# Mutating a nanobody against an Hpt domain

The target is an Hpt domain-containing protein from Hyphomicrobiales, possibly a single domain of it, and the binder is a 123-residue nanobody. All structures and binding outcomes here come from computation, not measurement.

Target sequence: MNDVPEVSTAEVAGEETFQARMTELRRRFVERTRRDADLVRTFTSRLERGEPLAGDLLRDLARTAHGLSGAAGVFGFEAISEAAHRLERRVRRLDGDVGDPRPMLATLEAELEALWARADLV

Starting nanobody: QVQLQESGGGLVQAGGSLRLSCTTSGLNSSSIIVSWFRQAPGEEREFVGAIIPGDWLADYADSVKGRFTISRDNAKNTFYLQMNSLKTEDTAVYYCAAVRNGGTISSLKVVYWGQGTQVTVSS

Folding the sequences together gives this model.
Amino acid sequence: MNDVPEVSTAEVAGEETFQARMTELRRRFVERTRRDADLVRTFTSRLERGEPLAGDLLRDLARTAHGLSGAAGVFGFEAISEAAHRLERRVRRLDGDVGDPRPMLATLEAELEALWARADLV
Amino acid sequence: QVQLQESGGGLVQAGGSLRLSCTTSGLNSSSIIVSWFRQAPGEEREFVGAIIPGDWLADYADSVKGRFTISRDNAKNTFYLQMNSLKTEDTAVYYCAAVRNGGTISSLKVVYWGQGTQVTVSS
């Protein structure tokens, strides 16, 4: 039996140091989501004013949703990860039909506000 | 089977540059934190930097900030550590590591290590 043993985090300059750096990374992620919400709100406002879905804005929103989906999943924020994933799929133009993303934008914004209400968890 | 394989280490003169690669298999590189660590002889393994999925946020040890950059290529399941302005104190074995949620919302763990690649910076 030649299984490679699992290496514990205690071997990386002390577990306290590693956990402190990962906690700081999680905190910085949560803080960055406020800027993501600003982008979401900006996009929602443009749609409410009847402005067209510009390619640059769609690319920015898709990139933001992609990164948010992945990072939120890693940190265990599953509702945010799922909401961001659905938004990403809508705006990526896989078949050229973006549809109306406003319900997905509203859902993602609500999930981000719920995250900030739980700031003591991060 | 999850594997992490580093490559790109070698001998370089101070002031030079080197790019390390970490190829992942058995993992979706879009769904893990990848971190780089290093270990000099006689020292503990120390954090170098980490990158969140989506290339959204990276964090670096102060000793390398501004000189080192982590990036990734999702199509190849490969992460890179670009090391510029190398100093002799950067001499170490460099490891990539996969970090994931450890079962609670606030718990993150190194779940896999690579075997390491030697970087030697000569004066």

Residues are numbered sequentially along each chain, not by an antibody scheme.

The starting design lies against a helical surface. Its CDR2 loop covers target Leu25, Arg28, Arg32, Gly70 and Ala71, while Ile33 in CDR1 rests on target Val74 and Phe75. CDR3 reaches target Phe18 and Met22, and the framework meets the target's N-terminal stretch. This design is the first lead, and each variant is built on and compared with the current lead.

## 1. I32W and W56Y

Ile32 in CDR1 grazes target Val74, and Trp56 in CDR2 lies against target Arg32. The variant comes out ahead in the prediction and becomes the current lead.

Trp32 still only grazes Val74. Tyr56, however, contacts target Phe29, Arg32, Gly67, Leu68 and Ala71, with a backbone hydrogen bond to Arg32 and another hydrogen bond to Asp36. A slimmer ring tipped with a hydroxyl probably suits this partly polar pocket, though neither mutation is tested alone.

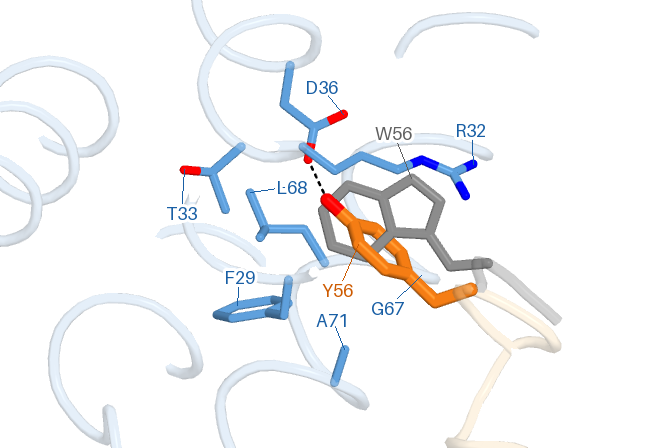
W56Y near target Phe29, Arg32 and Asp36, with the old side chain gray, the new one orange and target residues blue. Dashes in these pictures mark polar contacts in a single prediction; the description keeps to bonds found in a majority of the models.

## 2. I33F, D59W, N101Y and L108M

Ile33 touches target Val74 and Phe75, while Asp59 in CDR2 forms salt bridges with target Arg21 and Arg28. In CDR3, Asn101 skims the target around Val74, and Leu108 contacts target Gln19, Met22 and Phe75. Predicted binding is greatly reduced.

The binder shifts. Trp59 lies along both arginines without balancing their charge, Phe33 trades Phe75 for Met22 and Leu25, and Tyr101 stays peripheral. Met108 lacks the backbone hydrogen bond to Gln19. Added bulk and lost charge pairing are both plausible causes.

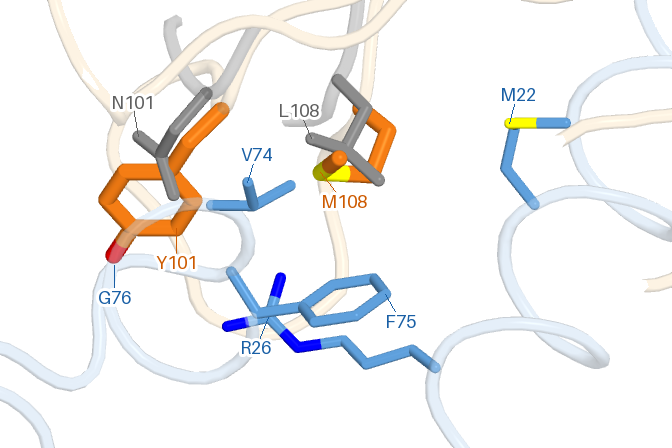
L108M and N101Y near target Met22, Val74 and Phe75.

## 3. P53G and V111R

Pro53 in CDR2 sits on target Gly70 and Val74, whereas Val111 in CDR3 has no stable contact. This pair outperforms the current lead in silico, and both mutations are kept.

Gly53 only brushes the target helix, and Arg111 finds no steady partner. Binder Ile52 gains target Val74, while Asp59 loses its salt bridge to target Arg28. Removing the proline ring may let the loop settle, but the contacts offer no clear explanation.

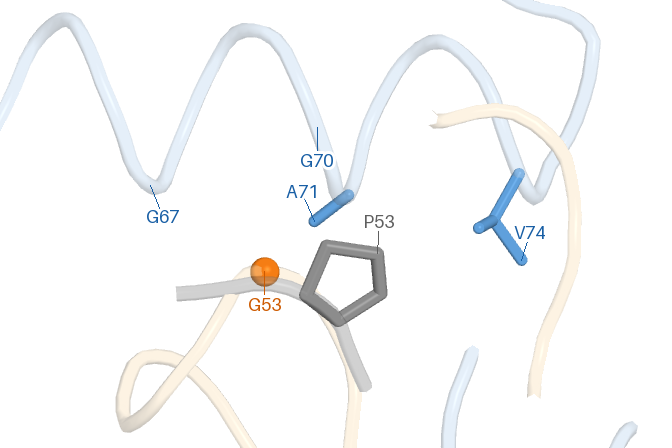
P53G beside target Gly67, Gly70, Ala71 and Val74.

## 4. A50I, Y56Q, D59L and I105R

Ala50 in CDR2 makes no steady contact, Tyr56 fills its pocket, Asp59 pairs with target Arg21, and Ile105 in CDR3 touches target Arg26. Together the mutations are predicted to impair binding severely.

The pose moves, and Gln56 keeps only Arg32. Leu59 cannot form a salt bridge, and Arg105 loses touch with the target. Ile50 reaches target Met22, which probably cannot offset the emptied pocket and lost charge pair.

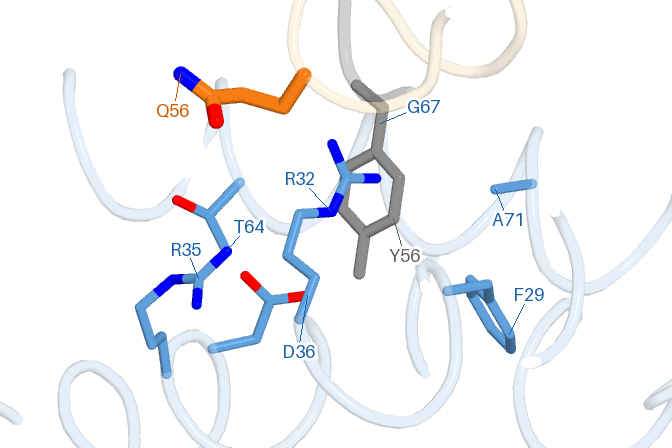
Y56Q with target Phe29, Arg32, Asp36 and Ala71.

## 5. D55E and Y56H

Asp55 in CDR2 forms a salt bridge with target Arg63, next to the hydrogen-bonded Tyr56. The variant falls behind in the prediction.

Glu55 switches to target Arg32, which His56 scarcely reaches. Binder Phe47 and Asn101 gain contacts elsewhere, but the tyrosine's network is gone. Histidine is probably too short and polar to replace it.

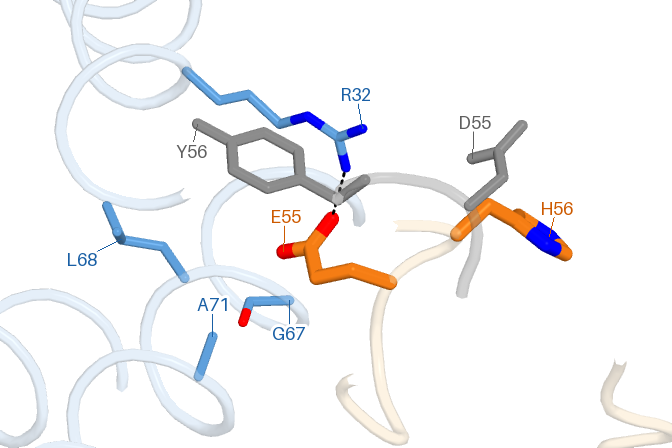
Y56H and D55E near target Arg32, Gly67, Leu68 and Ala71, with the old binder overlaid on the new pose.

## 6. S30N and S31R

Both CDR1 serines lightly touch target Val74, and Ser30 also skims target Gly70. Predicted binding is essentially unchanged, so the current lead stays.

Asn30 hydrogen-bonds to target His66, and Arg31 forms a salt bridge with target Glu78. These bonds may add little because they lie at the rim, where water competes for polar groups.

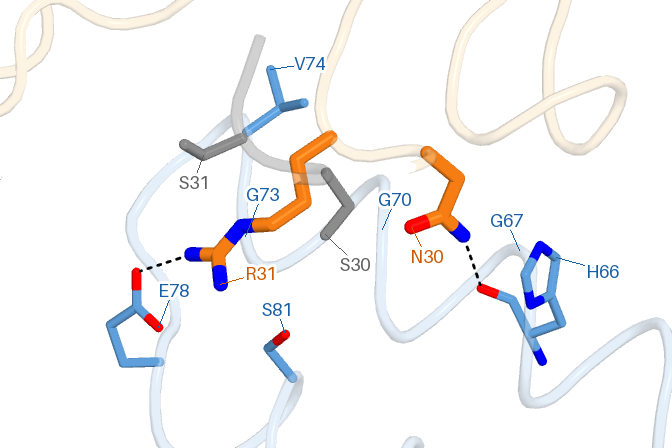
S30N and S31R near target His66, Gly70 and Glu78.

## 7. S31G and L108D

Ser31 grazes target Val74. Leu108 lies on target Met22 and Phe75, and its backbone hydrogen-bonds to target Gln19. The variant underperforms by a wide margin in silico.

Gly31 remains marginal, while Asp108 loses all steady contact and the binder repositions. A carboxylate is costly to bury against nonpolar side chains, making L108D the likelier cause.

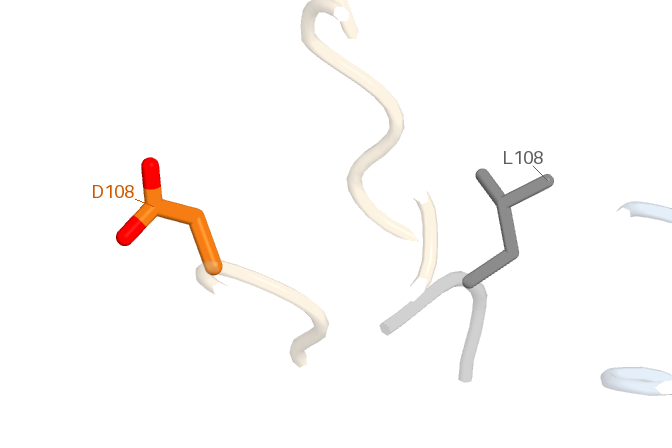
L108D with the old binder overlaid on the new pose and no target residue close enough to draw.

## 8. S31R and D55G

Ser31 has only its light contact with target Val74, and Asp55 pairs with target Arg63. The prediction comes out about level, and neither mutation is kept.

Arg31 again pairs with target Glu78, while Gly55 has no steady contact. One salt bridge may replace the other, or both may matter little.

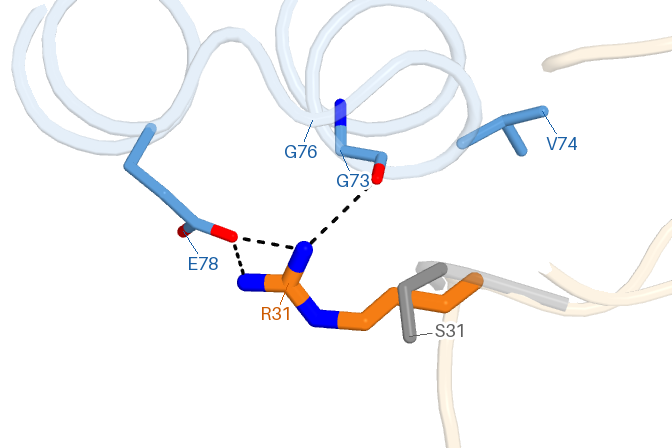
S31R near target Gly73, Val74 and Glu78.

## 9. D55Y and K109N

The mutations replace Asp55, the partner of target Arg63, and Lys109, a CDR3 residue without steady contact. They are expected to hurt binding substantially.

Neither new residue engages the target. The pose shifts, and binder Leu108 loses its hydrogen bond to target Gln19, although salt bridges form elsewhere. Variant 8 also gives up Arg63 without a net cost, so that loss seems an insufficient reason, and the cause remains unclear.

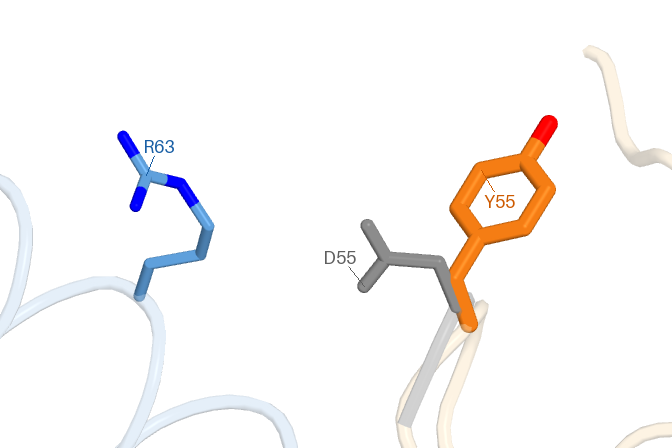
D55Y beside target Arg63.

## 10. S30N, W32I, D55G and V99D

Ser30 and Trp32 both graze target Val74, Asp55 pairs with target Arg63, and Val99 in CDR3 rests on target Phe18. Predicted binding is improved, and all four mutations pass into the current lead.

Asn30 hydrogen-bonds to the backbone of target His66 and contacts target Gly70. The restored Ile32 remains peripheral, Gly55 is free of the target, and Asp99 still touches Phe18. Binder Arg111 now pairs with target Glu15 and Ile33 gains target Met22, while Leu108 loses Gln19 and Phe75. The gain may reflect this wider rearrangement and cannot be assigned to one mutation.

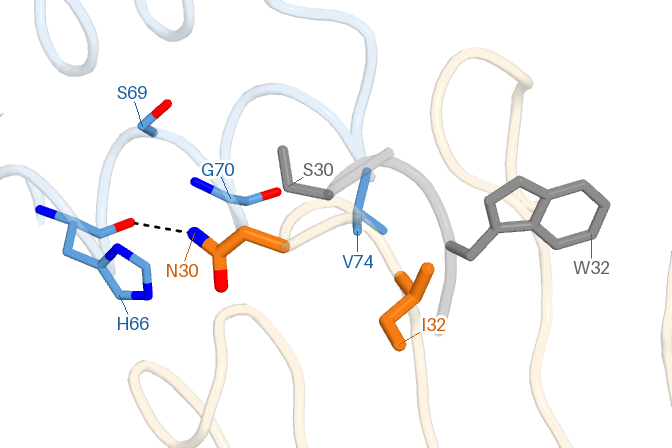
S30N and W32I near target His66, Gly70 and Val74.

## 11. I32W, A50F, L57V and G103S

Ile32 brushes target Val74, and Leu57 in CDR2 lies on target Arg28 and Phe29. Ala50 and Gly103, the latter in CDR3, have no stable contacts. The variant comes out far behind in the prediction.

Phe50 reaches target Phe18, Met22 and Leu25, Val57 touches only Leu25, and Trp32 and Ser103 have no steady partner. Meanwhile binder Ile52 loses Leu25, Asp99 loses Phe18 and Arg111 loses its salt bridge. The new ring may displace existing contacts, while valine seems too short to stand in for leucine.

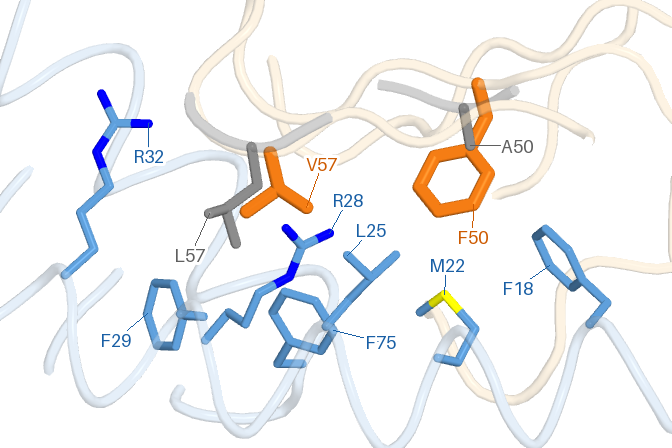
L57V and A50F near target Phe18, Met22, Leu25 and Phe29.

## 12. G53Y and L57F

Gly53 lies lightly over target Gly67, Gly70 and Ala71, and Leu57 contacts target Arg28 and Phe29. A large drop in binding is predicted.

Tyr53 hydrogen-bonds to target His66, and Phe57 adds target Leu25 and Phe75. However, the pose shifts and binder Asn30 and Ser31 lose their hold. The two rings probably need more room than this close-fitting surface allows.

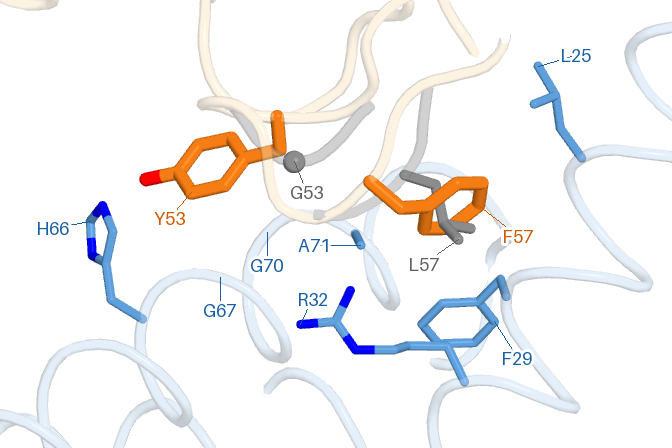
G53Y and L57F near target Leu25, Phe29, His66 and Gly70.

## 13. S106P and K109Q

In CDR3, Ser106 has no steady contact, and Lys109 just reaches target Glu15 and Gln19. The variant performs about like the current lead in silico and is not kept.

Pro106 grazes Gln19, and Gln109 has no stable partner. Both positions appear to contribute little to the interface.

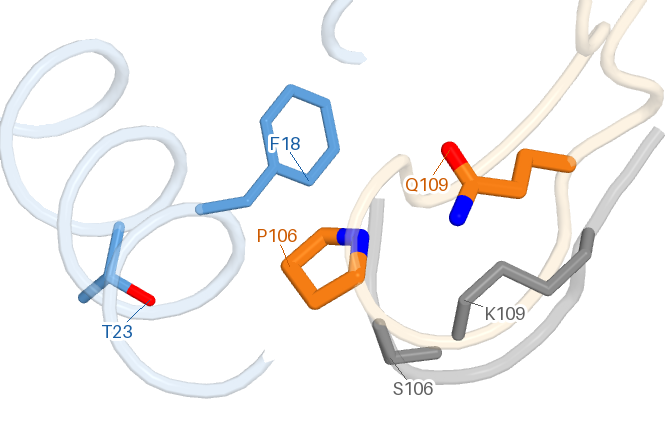
S106P and K109Q with target Phe18 and Thr23, the old binder overlaid on the new pose.

## 14. A50I, I52P, Y56S and I105K

Ala50 has no steady contact, but Ile52 covers target Leu25, Ala71, Val74 and Phe75. Tyr56 occupies its pocket, and Ile105 touches Phe75. Predicted binding is sharply reduced.

The model cannot place this binder reliably, so new contacts cannot be read. Replacing three nonpolar or aromatic contact residues at once probably removes too much of the interface.

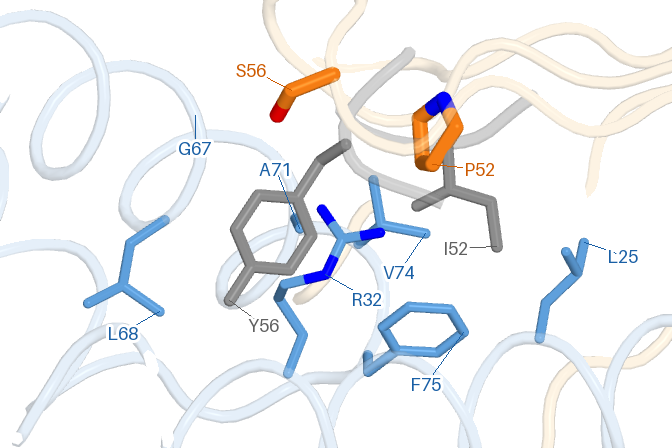
Y56S and I52P with target Leu25, Arg32, Ala71 and Phe75.

## 15. G53A and G103P

Gly53 skims the target helix around Gly70, and Gly103 has no steady contact. The pair is expected to make little difference, and the current lead stands.

Ala53 rests on target Gly70 and Ala71, binder Ser31 gains a hydrogen bond to the Gly70 backbone, and Pro103 stays clear. A methyl group apparently fits at position 53.

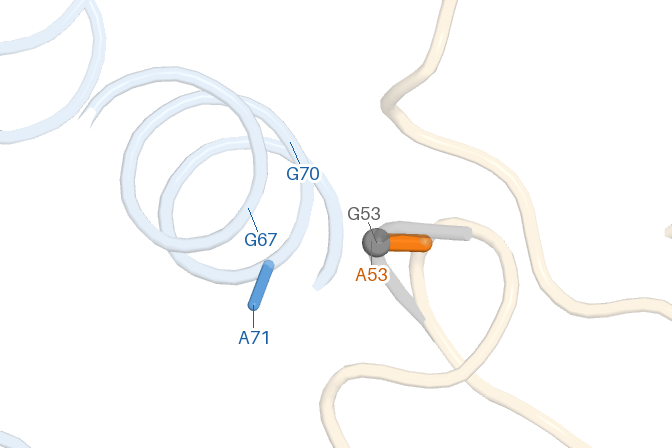
G53A beside target Gly67, Gly70 and Ala71.

## 16. L57E and D59E

Leu57 lies on target Arg28 and Phe29, while Asp59 pairs with target Arg21 and touches target Leu25. The variant strongly underperforms in silico.

Both glutamates pair with Arg28, and Glu59 keeps Arg21. Yet Glu57 loses Phe29, Glu59 approaches the like-charged target Glu24, and the pose shifts, costing CDR1 contacts. Lost nonpolar packing and charge repulsion may outweigh the added salt bridges.

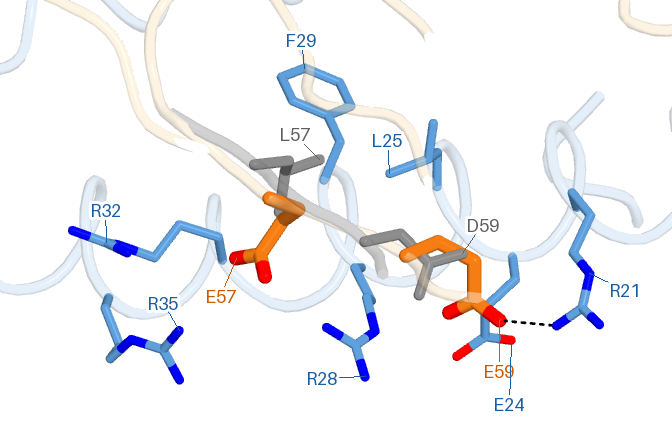
L57E and D59E near target Arg21, Glu24, Arg28 and Phe29.

## The best design

Variant 10 is the best overall, with a confidently modelled interface and predicted binding far better than the start. It carries S30N, P53G, D55G, W56Y, V99D and V111R.

Final nanobody: QVQLQESGGGLVQAGGSLRLSCTTSGLNSNSIIVSWFRQAPGEEREFVGAIIGGGYLADYADSVKGRFTISRDNAKNTFYLQMNSLKTEDTAVYYCAADRNGGTISSLKVRYWGQGTQVTVSS

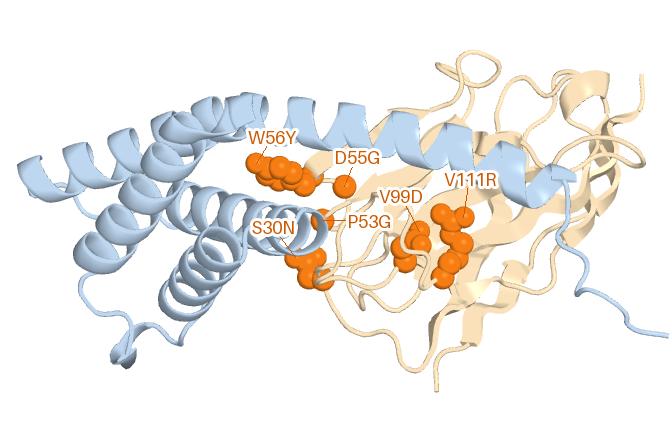
The final complex, with the target pale blue, the binder pale orange and side chains that differ from the start as orange spheres.

## What the predictions favor

Because every variant combines mutations, these preferences are inferences. The clearest is for tyrosine at binder position 56, filling the pocket by target Phe29 and Arg32 and hydrogen-bonding to Asp36. Variants with glutamine, histidine or serine there all fall behind.

Around it, the predictions favor medium-sized aliphatic side chains. Binder Ile33, Ile52, Leu57 and Ile105 cover target Phe18, Met22, Leu25, Phe29, Val74 and Phe75. Position 53 suits glycine or alanine against the helix at target Gly70, and position 50 appears best left small.

At the edges, the best design pairs binder Asp59 with target Arg21, Arg111 with target Glu15, and Asn30 with the target His66 backbone. Further polar contacts at the rim bring no evident predicted gain. The changes to avoid are large rings at binder positions 50, 53, 55 or 57, and charges in place of Leu57, Ile105 or Leu108. New contacts generally do not help the prediction when they come with a shifted pose or the loss of existing packing.